User: The target is an AA1-like domain-containing protein from Clonostachys.

Target sequence: MRFIAAALSLFTALAAANTQTVEVSALHMAGRGNLATSSVHFDTTSFTLDKGSAYEVSCKADYVTAIPSGRFTGECLYPGGDRAPWAFSYDKITESSKFLLTLYNSDGAARTGRGTVPTSCSVNGDEFTCDQSELISITVSA

Starting minibinder: MDREVYDAAEEVLDDFKKYPFADGEEFALSFRFDDRNYVALIRKLPDGDLEIYDLYENPFYNR

Structure prediction before any mutation:
């Protein structure tokens, strides 16, 4: 009985080892246009993965405007500037105050996960900024 | 554009090929080189390889 239970625990541990959960914090978006109609161009995005941990990562992209419907990505870096085994994308801007973030991890088996990041936005003329309003976690899996 | 910048963009793109988002048709890749910000516009060729078809500095967000 103990041996069978240990074998089942081992299978569970192997399945969990193919997944990773990361906290997303401090997501910032800035751009121009009309958030209410989703007629917008994003100038910059940034966010932090596992802030305050030994594995903290900063992800960032800065655009010149008028990438009208293309996917957006940038670099994810450790604090020292080395590239972390993380990537991200926004295939499409879907809602003015909620951002569907896709994360990719390549440390070992390739993993992917998605999460909706809630934000609070402010508008000044044709410029807007949105800042993450609630800590969320995204689980990446094979 | 200086050859060093094209070489840096190709290096970043080569690293990004390991991620599944590169299976799409087009995307924009923002990266830093020599304390400046650049954007590479990338498309998928018919053979499945990725090509940088435009590369420019983003002067408004440099630093």
């Amino acid at each position: 009985m103990r041996f069978i239970a240990a074998a089942l625990s081992l299978f569970t541990a192997l399945a969990a080892a193919n997944t990773q959960t990361v906290e997303v914090s401090a997501l910032h978006m800035a751009g121009r246009g009309n958030l209410a109609t989703s007629s917008v161009h994003f100038d910059t995005t940034s966010f932090t993965l596992d802030k305050g941990s030994a594995y903290e990562v900063s992800c960032k992209a800065d655009y010149v405007t008028a990438i009208p419907s293309g996917r957006f990505t940038g670099e994810c870096l450790y604090p020292g500037g080395d590239r972390a085994p993380w990537a991200f994308s926004y295939d499409k801007i879907t809602e003015s105050s909620k951002f569907l973030l896709t994360l990719y991890n390549s440390d070992g088996a390739a993993r992917t996960g998605r999460g909706t990041v809630p934000t609070s936005c402010s508008v000044n003329g044709d410029e807007f900024t949105c800042d993450q309003s609630e800590l969320i976690s995204i689980t990446v899996s094979a | 554009m200086d050859r060093e910048v094209y070489d840096a963009a190709e290096e970043v793109l080569d690293d990004f090929k390991k991620y599944p988002f590169a299976d799409g048709e087009e995307f924009a890749l923002s990266f830093r080189f020599d304390d400046r910000n650049y954007v590479a516009l990338i498309r998928k060729l018919p053979d499945g390889d990725l090509e940088i078809y435009d590369l420019y500095e983003n002067p408004f967000y440099n630093r």

How does the binder sit?

Advisor: Its first strand pairs with the backbone of target Arg71 and Thr73. Binder Tyr19, in a loop, lies against target Trp86, Ala87 and Tyr104, while binder Asn58 and Tyr61 meet target Tyr63. All structures and outcomes here are computed, not measured.

User: What does K18T+F27P do?

Advisor: Predicted binding is much weaker. Binder Lys18 and Phe27 originally touch target Ser106 and Arg71, but this candidate has no reliable placement. Proline may disrupt the pairing strand, though neither substitution is isolated.

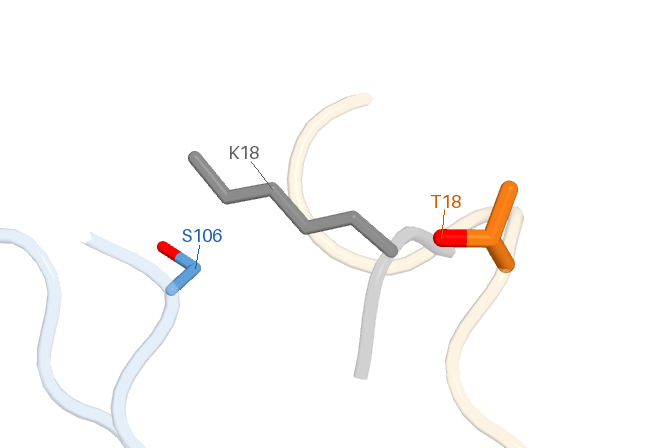
K18T overlaid on the earlier pose, with the old side chain gray, the new orange and target Ser106 blue. The close-ups each come from a single predicted structure, whose polar contacts are dashed; the discussion ignores those that don't recur across predictions.

User: And D15R?

Advisor: It is expected to reduce affinity. The binder helix trades its salt bridge with target Arg83 for packing and hydrogen bonds to the target backbone, and the pose shifts. Putting like charges together probably contributes.

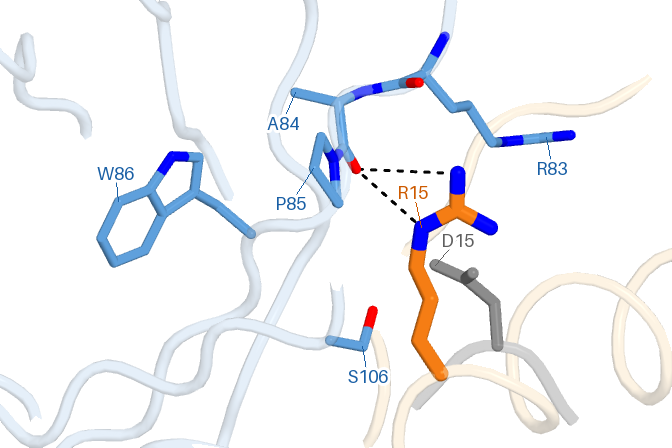
D15R near target Arg83 and Ala84, with the old binder overlaid on the new pose.

User: What about F21L+F27D?

Advisor: The modelled interface deteriorates sharply. The binder loses rings that rest on target Thr73, Tyr104 and Arg71, and no dependable pose emerges to show which matters more.

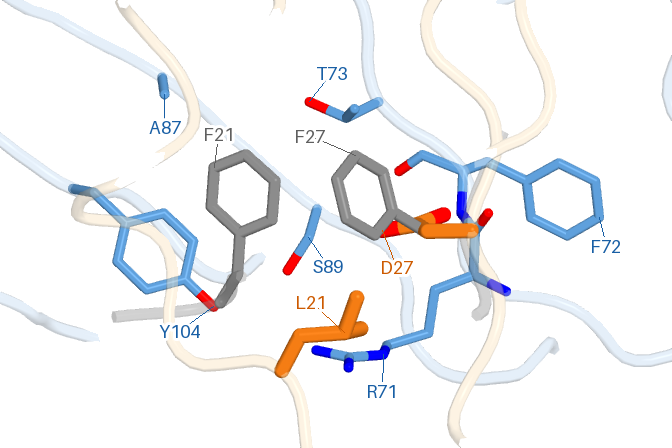
F21L+F27D on the earlier pose, near target Arg71, Thr73 and Tyr104.

User: How does A28Q+N58D fare?

Advisor: It is predicted to bind more tightly and becomes the working design. Binder Gln28 keeps alanine's strand pairing while reaching target Phe72 and hydrogen-bonding to the Thr65 backbone. Binder loop residue 58 exchanges packing on target Tyr63 for a hydrogen bond to Thr65. Either new bond could help, although the pose also shifts.

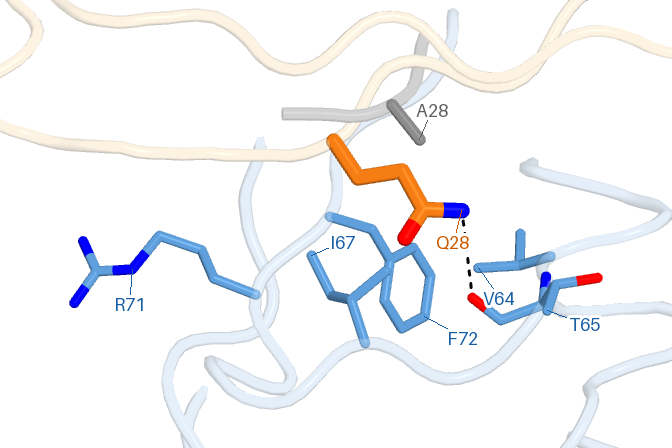
A28Q among target Thr65, Ile67 and Phe72.

User: What follows from Q28E+L29Y?

Advisor: Predicted binding is weaker. Binder Tyr29 adds a hydrogen bond to target Glu75, but binder Glu28 retains only its backbone pairing. Glutamate lacks glutamine's amide donor, which may explain the lost bond to target Thr65.

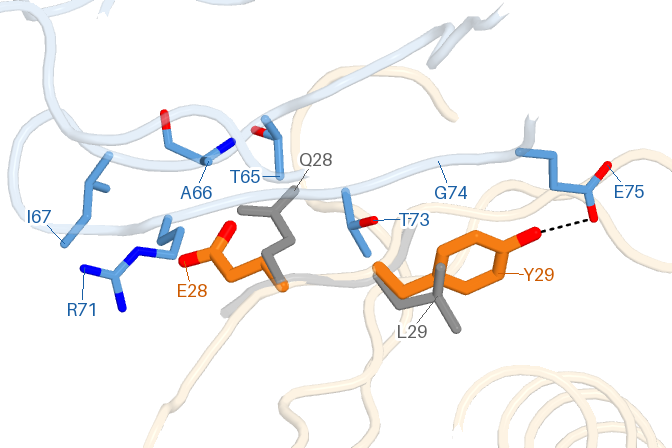
Q28E+L29Y near target Thr65, Thr73 and Glu75.

User: And F27T+Q28F?

Advisor: This candidate is predicted to bind far more weakly and cannot be placed with confidence. It removes both the ring against target Arg71 and Thr73 and the amide bonded to Thr65, so either loss could be responsible.

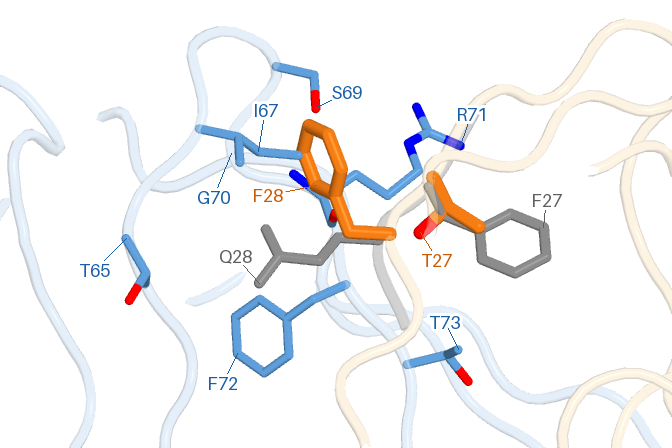
F27T+Q28F on the earlier pose, near target Thr65, Arg71 and Thr73.

User: What about E26Q+S30Y?

Advisor: The modelled interface deteriorates greatly, leaving no trustworthy pose. Binder Glu26 only grazes target Arg71, and binder Ser30 the stretch around target Tyr63. Tyrosine might crowd the strand, but these faint contacts do not settle the cause.

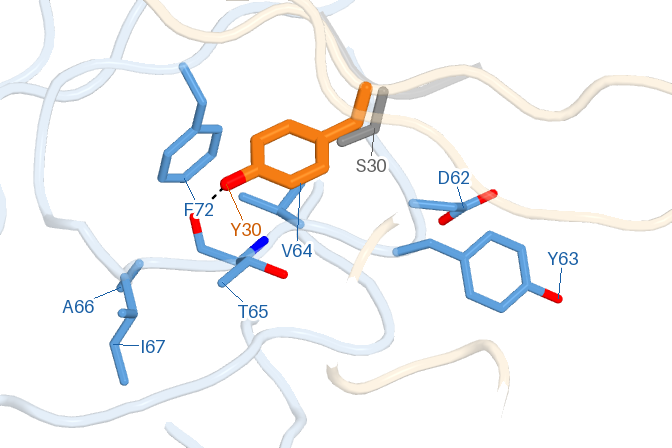
S30Y beside target Tyr63, Val64 and Thr65.

User: What does Y19N do?

Advisor: It is expected to reduce affinity severely. Binder Tyr19 covers target Pro85, Trp86, Ala87 and Tyr104, whereas the asparagine variant finds no convincing pose. A small polar side chain probably cannot fill this largely nonpolar patch.

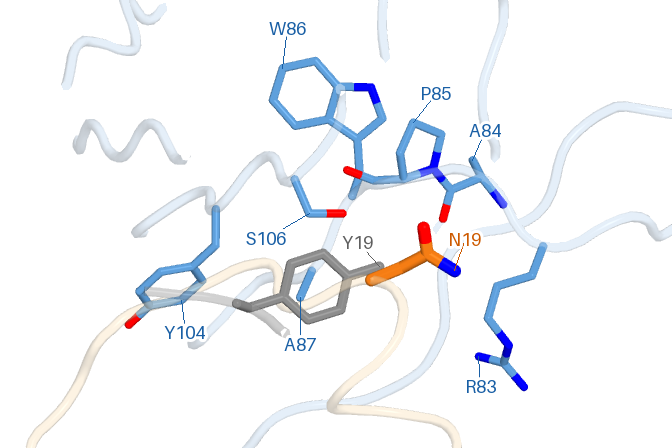
Y19N on the earlier pose, near target Pro85, Trp86 and Tyr104.

User: And F16Y+N37Y?

Advisor: The modelled interface improves, and both substitutions carry forward. On the binder helix, Tyr16 adds a hydrogen bond to the backbone of target Gly74, which phenylalanine only rests against. On the second strand, binder Tyr37 turns a marginal contact with target Tyr63 into packing. Either could supply the gain.

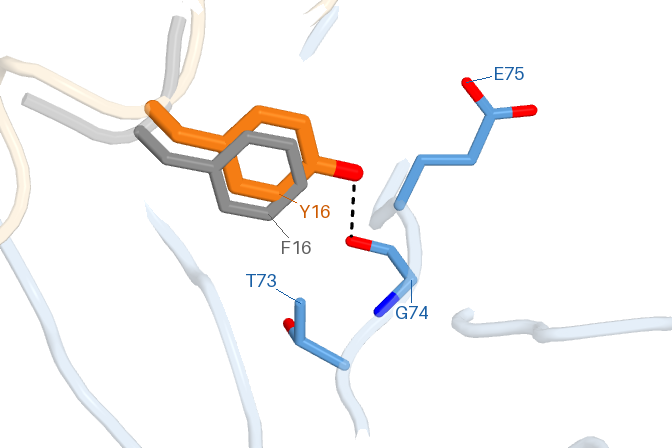
F16Y beside target Thr73, Gly74 and Glu75.

User: How does Y19F fare?

Advisor: It is expected to enhance affinity and joins the working design. Binder Phe19 gives up hydrogen bonds to the backbone of target Ala84 and Trp86, yet keeps its packing and regains target Tyr104. Together with Y19N, this suggests the ring matters and the hydroxyl is dispensable.

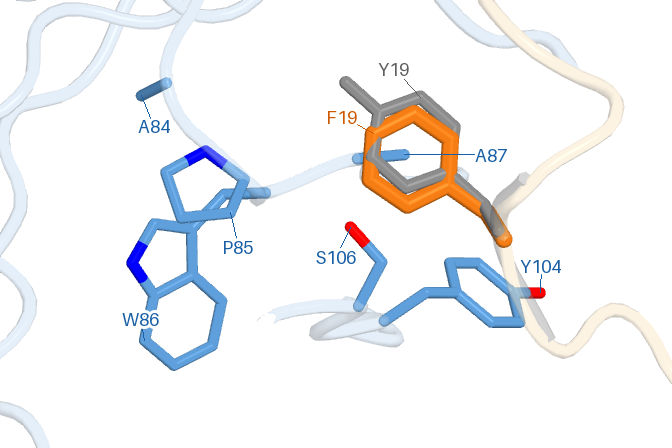
Y19F among target Ala84, Trp86 and Tyr104.

User: What about S30T?

Advisor: Predicted binding is essentially unchanged, so binder Ser30 stays. Threonine swaps contact with target Val64 for packing on Tyr63 and a hydrogen bond to its backbone, apparently an even trade.

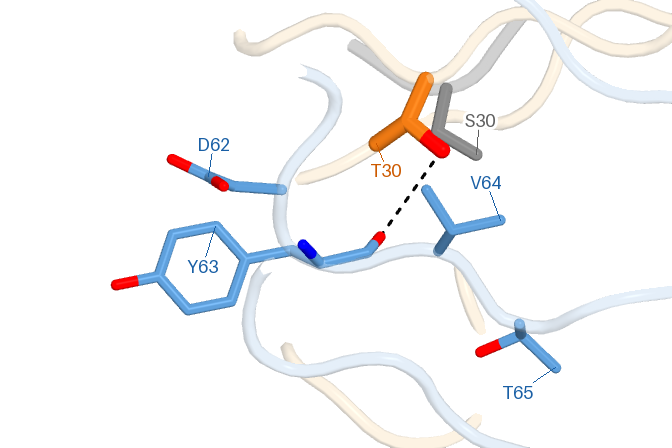
S30T beside target Tyr63 and Val64.

User: And Y61H?

Advisor: It is predicted to bind more weakly. Binder Tyr61 now nestles against target His41, Asp43, Tyr63 and Val64. Histidine keeps hydrogen bonds to target Phe42 and Asp43 but packs only against Tyr63, suggesting the smaller ring underfills the site.

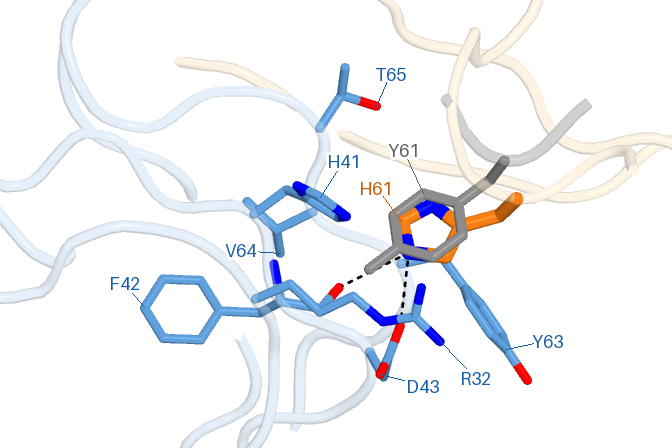
Y61H among target His41, Asp43 and Tyr63.

User: What does F27T+Y61A do?

Advisor: Predicted binding is much weaker. Binder Thr27 keeps contact with target Arg71 and Thr73 and adds hydrogen bonds, while binder Ala61 retains only target Tyr63. That points toward the missing tyrosine, consistent with Y61H, though threonine may share the cost.

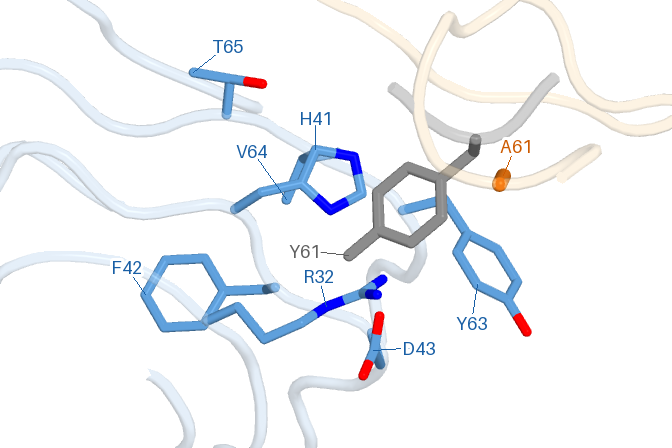
Y61A near target His41, Asp43 and Tyr63.

User: How about F21L+F60R?

Advisor: The modelled interface deteriorates badly, with no credible placement. Binder Phe21 normally touches target Tyr104, and binder Phe60 lies on target Arg32 and His41. Arginine could repel target Arg32, but F21L also appears in an earlier candidate that loses its pose.

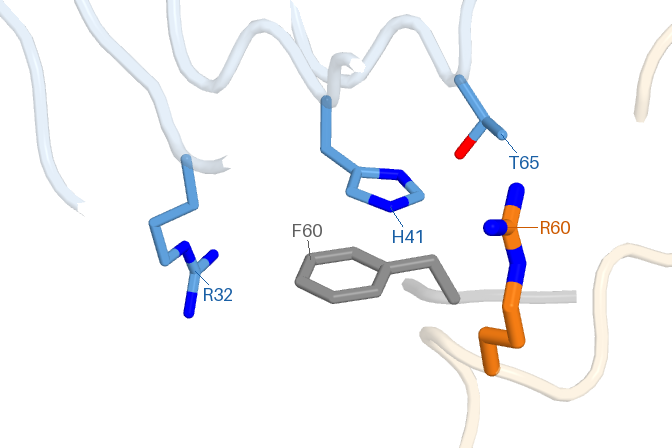
F60R on the earlier pose, near target Arg32 and His41.

User: And P20N?

Advisor: It is expected to reduce affinity. Binder Pro20 touches target Tyr104, Ala110 and Thr112, while asparagine keeps only Ala110. Proline probably provides both a nonpolar surface and a stiffer loop.

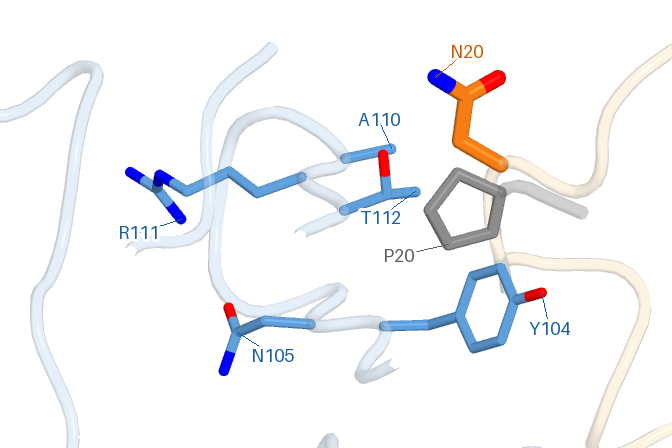
P20N beside target Tyr104, Ala110 and Thr112.

User: What follows from F19N+Y56I?

Advisor: Predicted binding is far weaker, and the pose is unresolved. Binder Tyr56, on the third strand, only brushes target Ile67, so losing the ring over target Trp86 is the likelier cause, as Y19N suggests.

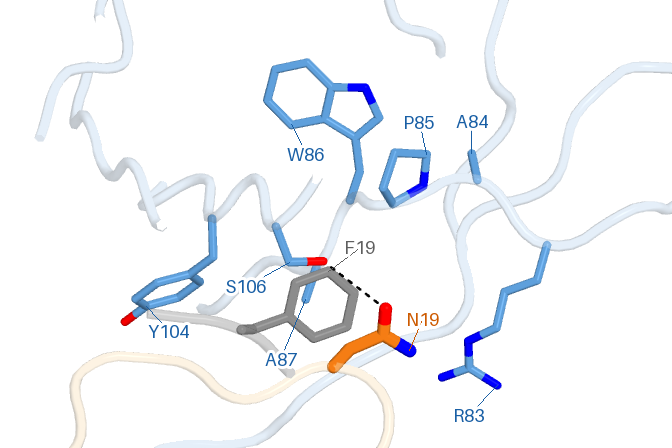
F19N near target Pro85, Trp86 and Tyr104.

User: What about F27I+Y56R?

Advisor: This candidate is predicted to bind more weakly. Binder Ile27 touches target Phe72 and Thr73 but loses Arg71, while binder residue 56 remains peripheral. An aromatic face may suit that arginine better, though the added positive charge could also matter.

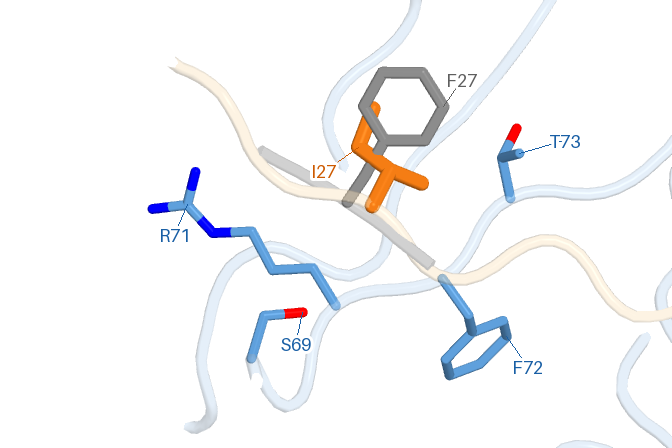
F27I beside target Arg71, Phe72 and Thr73.

User: And Y37G+F60I?

Advisor: The modelled interface deteriorates markedly. Binder Gly37 loses target Tyr63, and binder Ile60 loses target His41 and scarcely reaches Arg32. Both remove aromatic packing, and glycine may also loosen its strand.

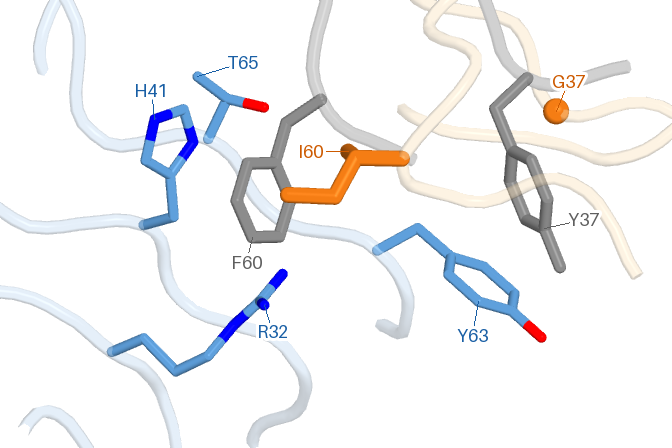
Y37G+F60I near target Arg32, His41 and Tyr63.

User: Which design comes out best, and what does this target want?

Advisor: The best carries F16Y+Y19F+A28Q+N37Y+N58D. It has a confidently modelled interface and is predicted to bind far more tightly than the start.

Final sequence: MDREVYDAAEEVLDDYKKFPFADGEEFQLSFRFDDRYYVALIRKLPDGDLEIYDLYEDPFYNR

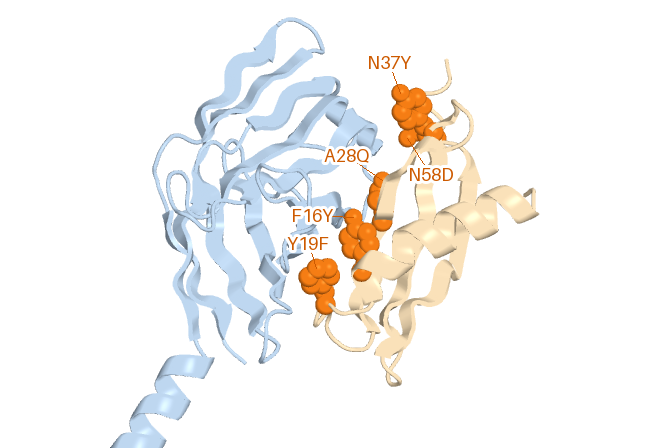
The final complex, with the target pale blue, the binder pale orange and substituted side chains as orange spheres.

The predictions favor a binder strand paired with target Arg71 and Thr73, carrying Phe27 for packing and Gln28 for hydrogen bonds to the target backbone. The clearest single-substitution evidence supports a nonpolar ring at binder position 19 over target Trp86, proline at binder 20, and tyrosine at binder 61 beside target Asp43.

Paired substitutions give less direct support for binder Tyr16 and Asp58 as hydrogen-bond partners, and for aromatic rings at binder 21, 37 and 60. An acidic residue at binder 15 suits target Arg83, and serine or threonine serves at binder 30.

The predictions disfavor shrinking the interface aromatics, placing positive charge beside target arginines and, more tentatively, putting proline at 27 or bulky rings at 28 or 30 in the binder's pairing strand.